The target is bacterial ribonuclease H.

Target sequence: MTHVDIFTDGACSGNPGPGGWGAILRSGETERELSGGEAHTTNNRMELLAAIEGLAALKRGCAVHLHSDSQYLRDGITKWIHGWKRNGWRTADKKPVKNAELWQRLDEERNRHEVTFHWIKGHAGHPENERADELARGGMEPFKRKPARVASPA

Starting binder: MPRVVRVLRFRRISPDGRREAVVIFKIDERGEIARYARYFNGRRVVDREAQLRVLRRLRDLSGPFFAELAEELIRELQ

Folding the sequences together gives this model.
Amino acid sequence: MTHVDIFTDGACSGNPGPGGWGAILRSGETERELSGGEAHTTNNRMELLAAIEGLAALKRGCAVHLHSDSQYLRDGITKWIHGWKRNGWRTADKKPVKNAELWQRLDEERNRHEVTFHWIKGHAGHPENERADELARGGMEPFKRKPARVASPA
Amino acid sequence: MPRVVRVLRFRRISPDGRREAVVIFKIDERGEIARYARYFNGRRVVDREAQLRVLRRLRDLSGPFFAELAEELIRELQ
């Protein structure tokens, strides 16, 4: 079974506002970086998306060690997700669970693998966490408050 | 012209740090690939066959979501 470390981070300018996410996938000596961004989102959504897209980049079931400093992701995985699945992804008042579509994607992706989550402290000097943060901030750059420069005609 | 609402960037760097490959997808509001770009060591790769080779590798090595994105662009470039 292939062993992969995934290091993730999300970032958002405003709440809501431009946001980005980053993921680093490491297997042996091979390393891949993914990033992305959206114009109108939240930090919590970007943290989820980093984990989702990192897992989605892996074709076959892997033994995955996923590293995140997101308390929101931690609480969802360790506390909330079983109840959400039991209740059809709705709250007691029958409204959709916040970010339900992303939580459903995450659950589907993690079940394609053997995932162990590692909850880390942000800003603890981990080079991979710092790089994932850079990727996340870079991913939101095209969407930041200043209008993106008009792309030159091709 | 549909607005770009999502950017996806894949980067692979060789163990010795001397070779860098970047693939960028820009996704519009309809979920379609509005733009694709590939770079090798910072230089834009424009050769159609070279782009197809990279996209086929991405399709073959990625999970269903990214494989479908790559397949869509492969069809468009053929």
């Amino acid at each position: 079974m292939t062993h992969v470390d995934i290091f993730t981070d999300g970032a958002c300018s405003g709440n809501p506002g431009p946001g980005g996410w980053g993921a680093i996938l490491r297997s042996g000596e091979t390393e891949r970086e993914l990033s992305g961004g959206e114009a109108h989102t939240t930090n919590n959504r970007m943290e989820l998306l980093a984990a989702i897209e990192g897992l989605a980049a892996l074709k076959r079931g892997c033994a995955v060690h996923l590293h995140s400093d997101s308390q929101y992701l931690r609480d969802g995985i360790t506390k909330w997700i079983h109840g959400w699945k039991r209740n059809g992804w709705r709250t007691a008042d029958k409204k959709p669970v916040k970010n339900a579509e992303l939580w459903q994607r995450l659950d589907e992706e993690r079940n394609r693998h053997e995932v162990t989550f590692h909850w880390i402290k942000g800003h603890a000097g981990h080079p991979e966490n710092e790089r994932a943060d850079e990727l996340a901030r870079g991913g939101m750059e095209p969407f930041k408050r200043k209008p993106a420069r008009v792309a030159s005609p091709a | 012209m549909p607005r770009v609402v999502r950017v996806l960037r894949f980067r692979r760097i060789s163990p010795d740090g001397r070779r860098e490959a970047v693939v960028i997808f820009k996704i519009d509001e309809r979920g379609e690939i509005a733009r694709y770009a590939r770079y090798f060591n910072g230089r834009r790769v424009v050769d159609r066959e070279a782009q197809l080779r990279v996209l086929r590798r991405l399709r073959d090595l990625s999970g269903p979501f990214f494989a479908e994105l790559a397949e869509e662009l492969i069809r468009e470039l053929q």

All structures and binding changes here come from computational predictions of each variant's interface, not from measurements.

## Round 1: L8V/R9P

What does L8V/R9P do in the binder's first strand?

Result: A large predicted loss. In the starting template, L8 rests against target W21 and the R9 backbone hydrogen-bonds to target S35, but the variant cannot be placed reliably. Proline lacks an amide hydrogen and may disrupt strand pairing, though the shorter valine could also contribute.

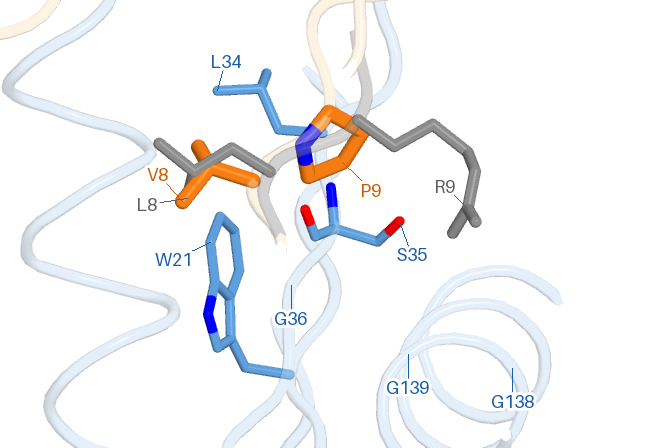
L8V/R9P overlaid on the template's pose near target W21 and S35, with old side chains gray, new ones orange and target residues blue. Each close-up shows one of several predicted models, with close polar atoms joined by dashes; the text goes by what most predictions agree on, which may be fewer bonds.

## Round 2: P15Q/G63D

How do two binder loops respond to P15Q/G63D?

Result: Predicted binding falls sharply. P15 had touched target E29 and G63 had bonded to the backbone of target A56; now the binder's position is uncertain. Proline and glycine both shape loops, so either replacement could be responsible.

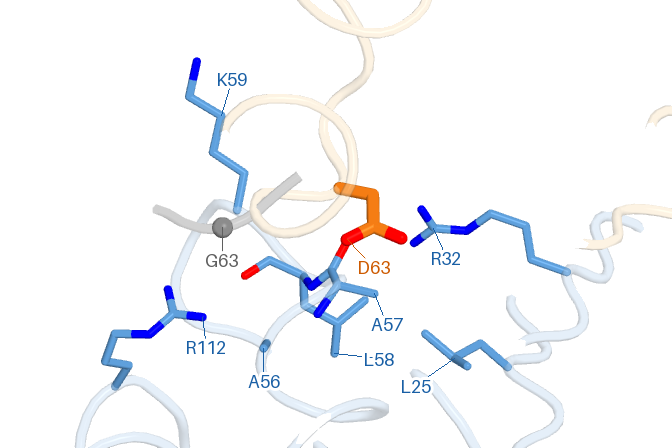
G63D overlaid on the template's pose near target A56 and A57.

## Round 3: F10L/F66K

What happens when F10L/F66K replaces two aromatic rings?

Result: A predicted loss, with no dependable pose. Both rings had contacted target L34, and F66, in the second helix, also met target E53, A56 and A57. Lysine may suit this mostly nonpolar patch poorly, but its effect is not isolated.

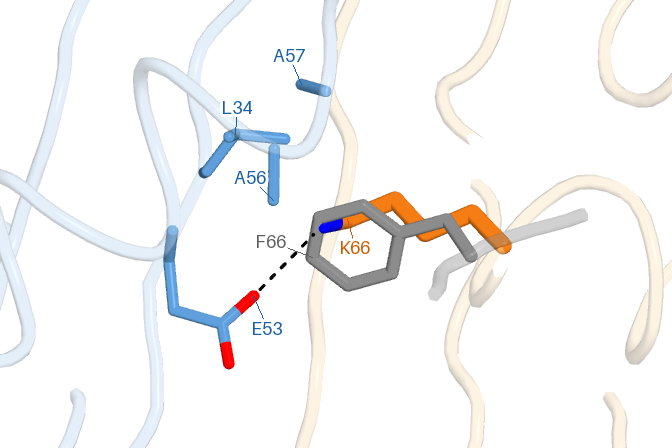
F66K beside target L34, E53, A56 and A57.

## Round 4: R9W/R11Q

What if R9W/R11Q exchanges two first-strand arginines?

Result: The predicted loss is large, and the docking becomes uncertain. These positions had paired with the backbone of target S35 and E33, with R11 also forming a salt bridge to E33. The contacts do not reveal which substitution is costly.

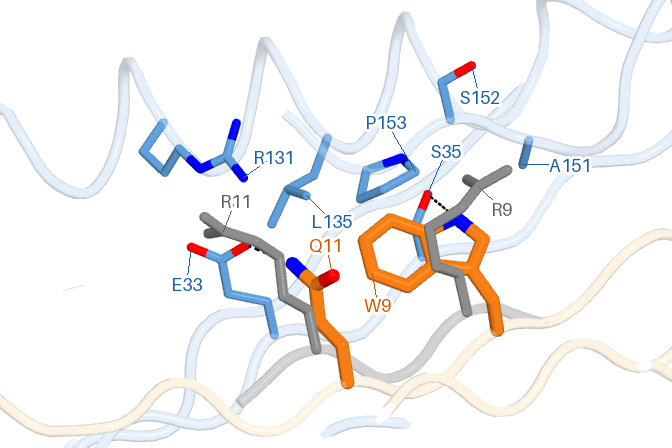
R9W/R11Q near target E33, S35 and R131.

## Round 5: R12Y/S62D

How does R12Y/S62D, spanning a strand and a loop, fare?

Result: It brings a predicted loss and no trustworthy placement. R12 had only grazed target E31 and R32, while S62 sat against target A57. A charge beside that alanine may be unwelcome, although the tyrosine could matter too.

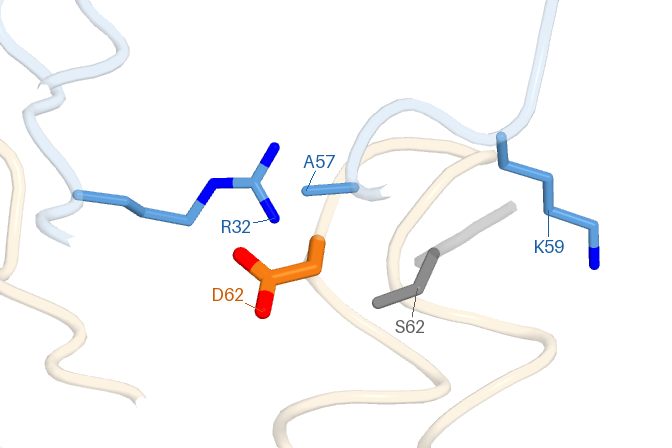
S62D overlaid on the template's pose near target R32, A57 and K59.

## Round 6: R12A

What does trimming a first-strand side chain with R12A do?

Result: Predicted binding is essentially unchanged. Alanine skims target E31 and R32 as arginine did, suggesting the long side chain adds little here. Some contacts shift elsewhere, and the starting design remains the template.

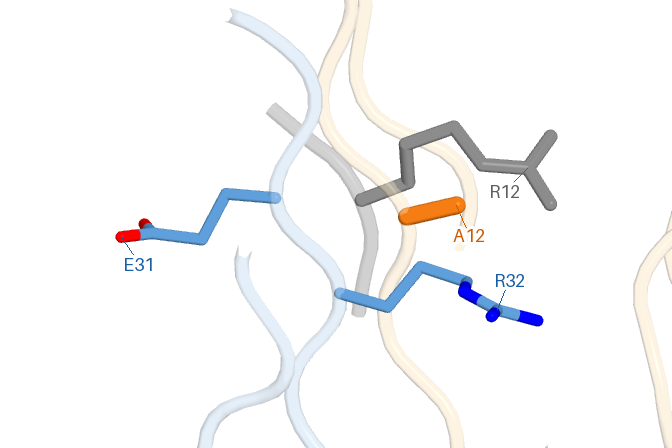
R12A beside target E31 and R32.

## Round 7: F10I/S62K

What comes of F10I/S62K?

Result: A predicted loss. F10 had leaned on target L34 and S62 on target A57, but the variant has no convincing pose. Both charges tried at binder position 62 accompany losses, though each comes with a second substitution.

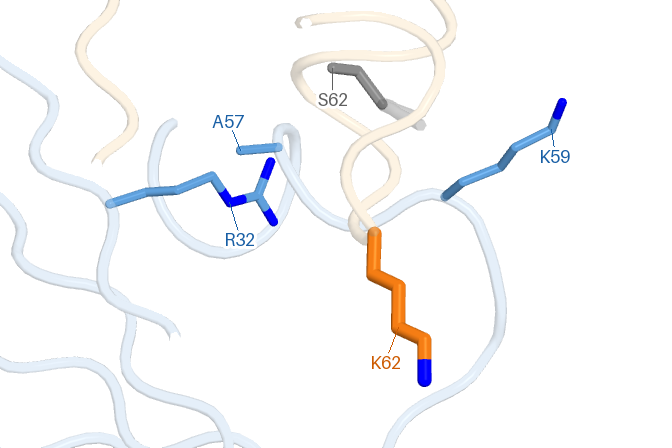
S62K overlaid on the template's pose near target R32, A57 and K59.

## Round 8: F10Y/F65V

How does F10Y/F65V affect the interface?

Result: A predicted gain, making this the template. Y10 keeps the contact with target L34 and reaches target R32, plausibly because tyrosine adds a polar tip to the ring. In the second helix, V65 stays as peripheral as F65, and neither substitution can take sole credit. Binder L61 and G63 gain backbone hydrogen bonds to target R32 and A57, while F66 leaves target E53, A56 and A57.

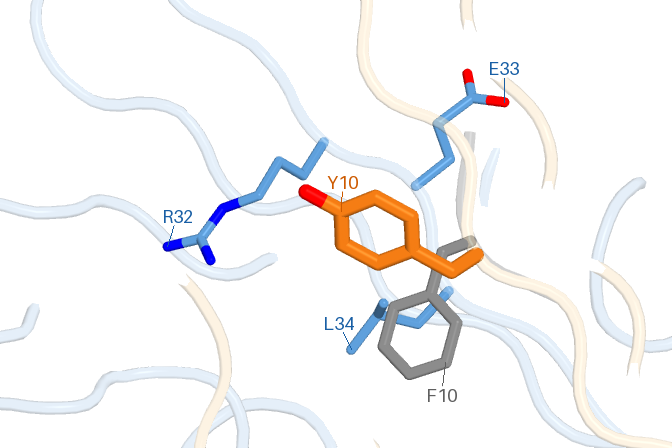
F10Y beside target R32, E33 and L34.

## Round 9: P64G

What happens when P64G loosens a binder loop?

Result: A large predicted gain, and the substitution is carried forward. Proline only brushed target A56, whereas glycine hydrogen-bonds to its backbone. Glycine's amide hydrogen and wider range of backbone angles probably allow this fit. Elsewhere, binder R6 loses a salt bridge to target E53, and binder R12 no longer holds its charge near target R32.

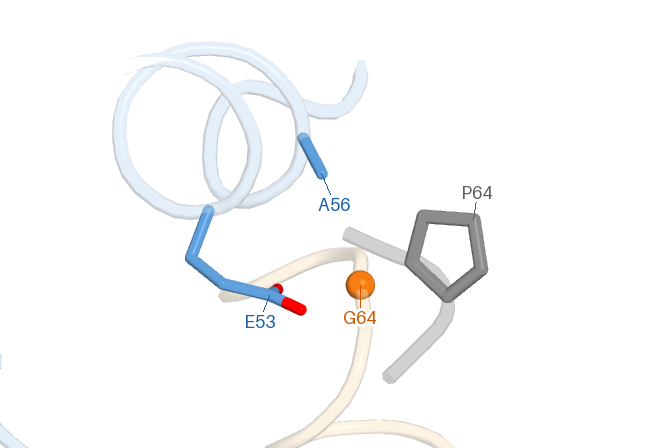
P64G near target E53 and A56.

## Round 10: R12A/K26Y

What does R12A/K26Y do on this template?

Result: The pair yields a predicted gain and is kept. R12 had come to lie against target R32, while alanine just grazes target E31. Binder V7 gains contact with target G37. Position 26, in the second strand, has no lasting target contact either way, so the cause is unclear.

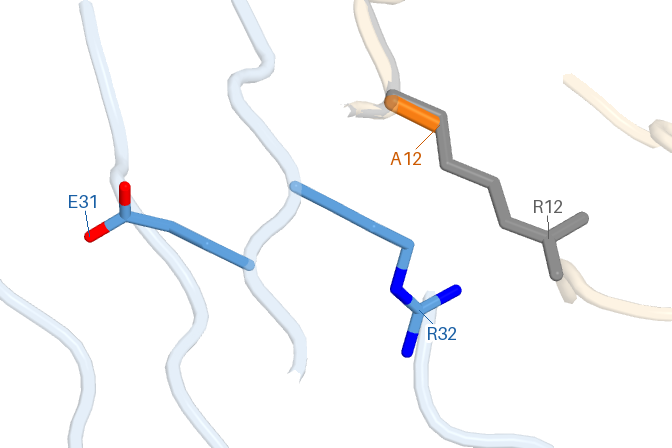
R12A near target E31 and R32.

## Round 11: R9I

How does the first strand respond to R9I?

Result: No appreciable predicted change, so the template stays. Isoleucine keeps the backbone bond to target S35 and removes a positive charge near target R131. The backbone seems to matter more here than the charge.

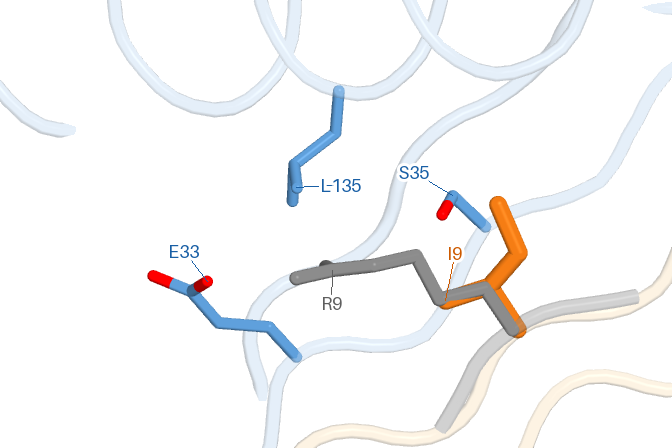
R9I beside target E33, S35 and L135.

## Round 12: R11E/R38V

What follows from R11E/R38V, in the first and third strands?

Result: A predicted gain, and both join the template. E11 keeps the backbone bond to target E33 but trades a salt bridge for a like-charge pairing, while ending the repulsion with target R131. Position 38 makes no persistent target contact. New packing of binder I13 on target E31 and binder V65 on target E53 may help, but neither substitution is tested alone.

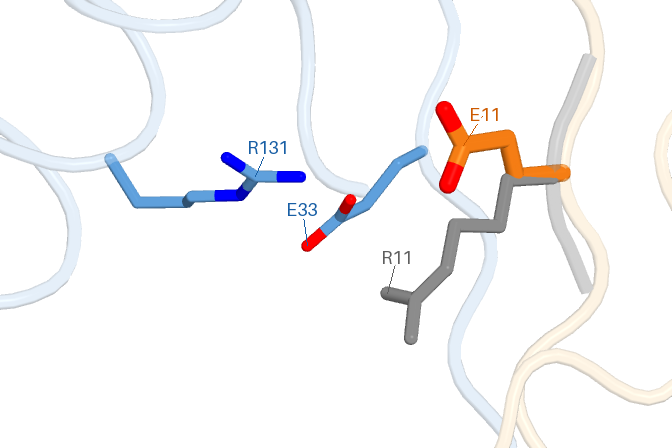
R11E with target E33 and R131.

## Round 13: R9Q/P15A

Does R9Q/P15A shift binding?

Result: The prediction holds level, and the template is unchanged. Q9 retains the backbone bond to target S35, and A15 still meets target E29, so neither contact appears to need the original side chain.

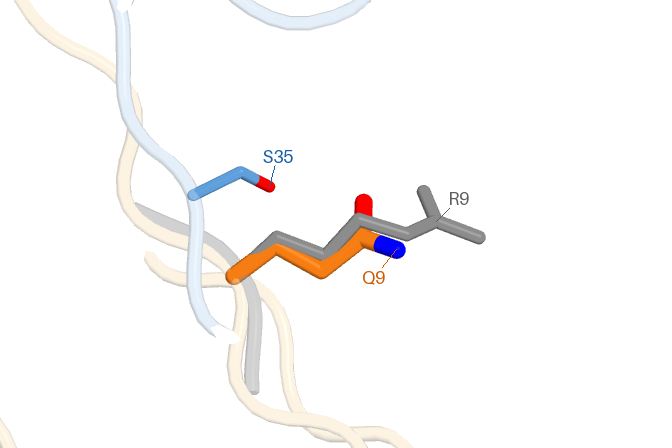
R9Q beside target S35.

## Round 14: E11K/R19D

What do the two charge reversals of E11K/R19D do?

Result: Predicted binding stays about the same, and neither is kept. K11 forms a salt bridge with target E33, while binder loop position 19 loses its own. A positive charge near target R131 likewise passes from position 19 to 11, so the effects may cancel.

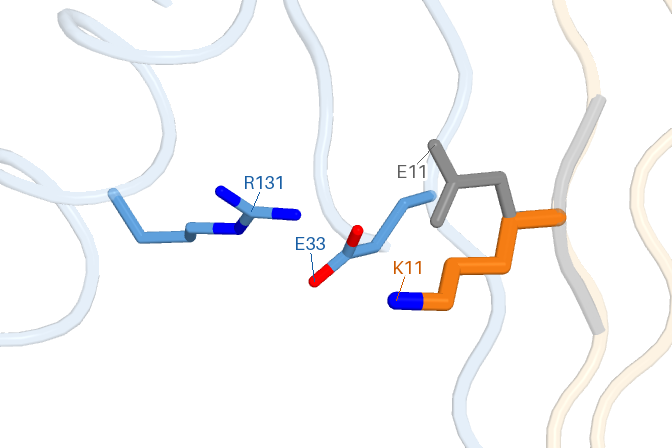
E11K with target E33 and R131.

## Round 15: E11R/V65L

How does E11R/V65L compare with the template?

Result: A predicted tie, leaving the template in place. R11 restores the salt bridge to target E33 but sits near the positive target R131, and L65 touches target E53 as valine did. Binder V5 and I13 lose contacts, possibly offsetting the bridge.

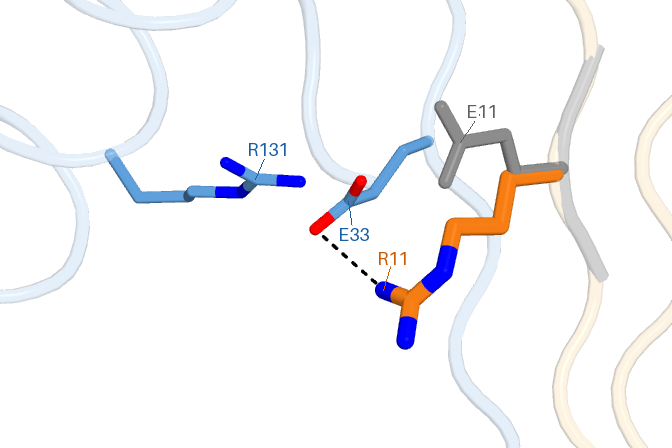
E11R with target E33 and R131.

## Round 16: L8Q/G63I

What is the effect of L8Q/G63I?

Result: A large predicted loss. Polar Q8 hardly reaches target W21, which leucine had covered. I63 moves its backbone bond from target A57 to A56 and meets target K59 and R112. Lost hydrophobic packing, a distorted loop or both could explain the drop.

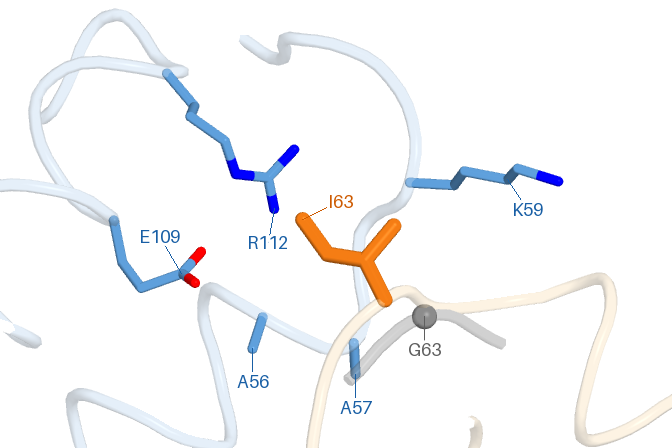
G63I near target A56, A57, K59 and R112.

## Round 17: L61W

What does the added bulk of L61W do in the first helix?

Result: Neither a predicted gain nor a loss, so leucine stays. Both side chains only skirt target R32, A57 and K59, and the larger ring finds no extra packing.

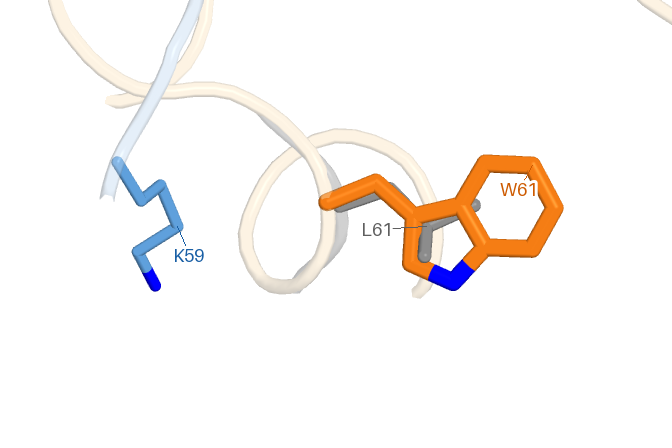
L61W near target K59.

## Round 18: G64F

How does the binder loop take G64F?

Result: Predicted binding suffers a large loss. G64 had bonded to the backbone of target A56, and the variant cannot be confidently positioned. Phenylalanine has an amide hydrogen too, so glycine's advantage over both it and proline probably involves small size or flexibility.

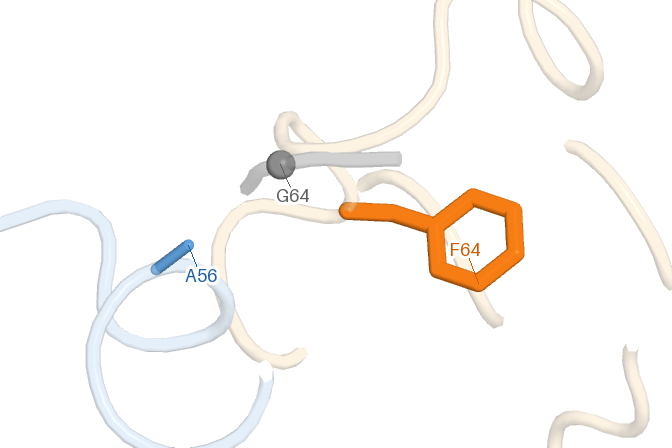
G64F overlaid on the template's pose near target A56.

## What the target wants

The best design is the round 12 template, F10Y/R11E/R12A/K26Y/R38V/P64G/F65V, a large predicted gain over the start.

Final binder: MPRVVRVLRYEAISPDGRREAVVIFYIDERGEIARYAVYFNGRRVVDREAQLRVLRRLRDLSGGVFAELAEELIRELQ

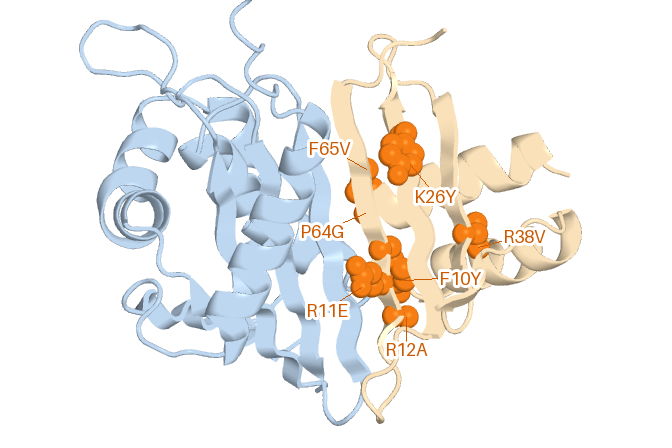
The final complex, with the target pale blue, the binder pale orange and side chains that differ from the start as orange spheres.

The predictions favor a binder strand that pairs with the target's backbone, with binder positions 5, 7, 9, 11 and 13 bonding to target A39, G37, S35, E33 and E31. Position 9 accepts arginine, isoleucine or glutamine, and position 11 accepts either charge in the combinations tried.

They also favor hydrophobic cover around that strand: valines at 4 and 7 on target F143, leucine at 8 on target W21, tyrosine at 10 on target R32 and L34, and phenylalanine at 66 on target W21 and L34. In the loop, glycines at 63 and 64 bond to the backbone of target A57 and A56, with the clearest evidence at 64.

The predictions argue against proline or phenylalanine at binder position 64. Paired substitutions also suggest, less firmly, avoiding proline or tryptophan at 9, smaller or polar residues at 8, loss of the rings at 10 and 66, a charge at 62 and replacement of G63.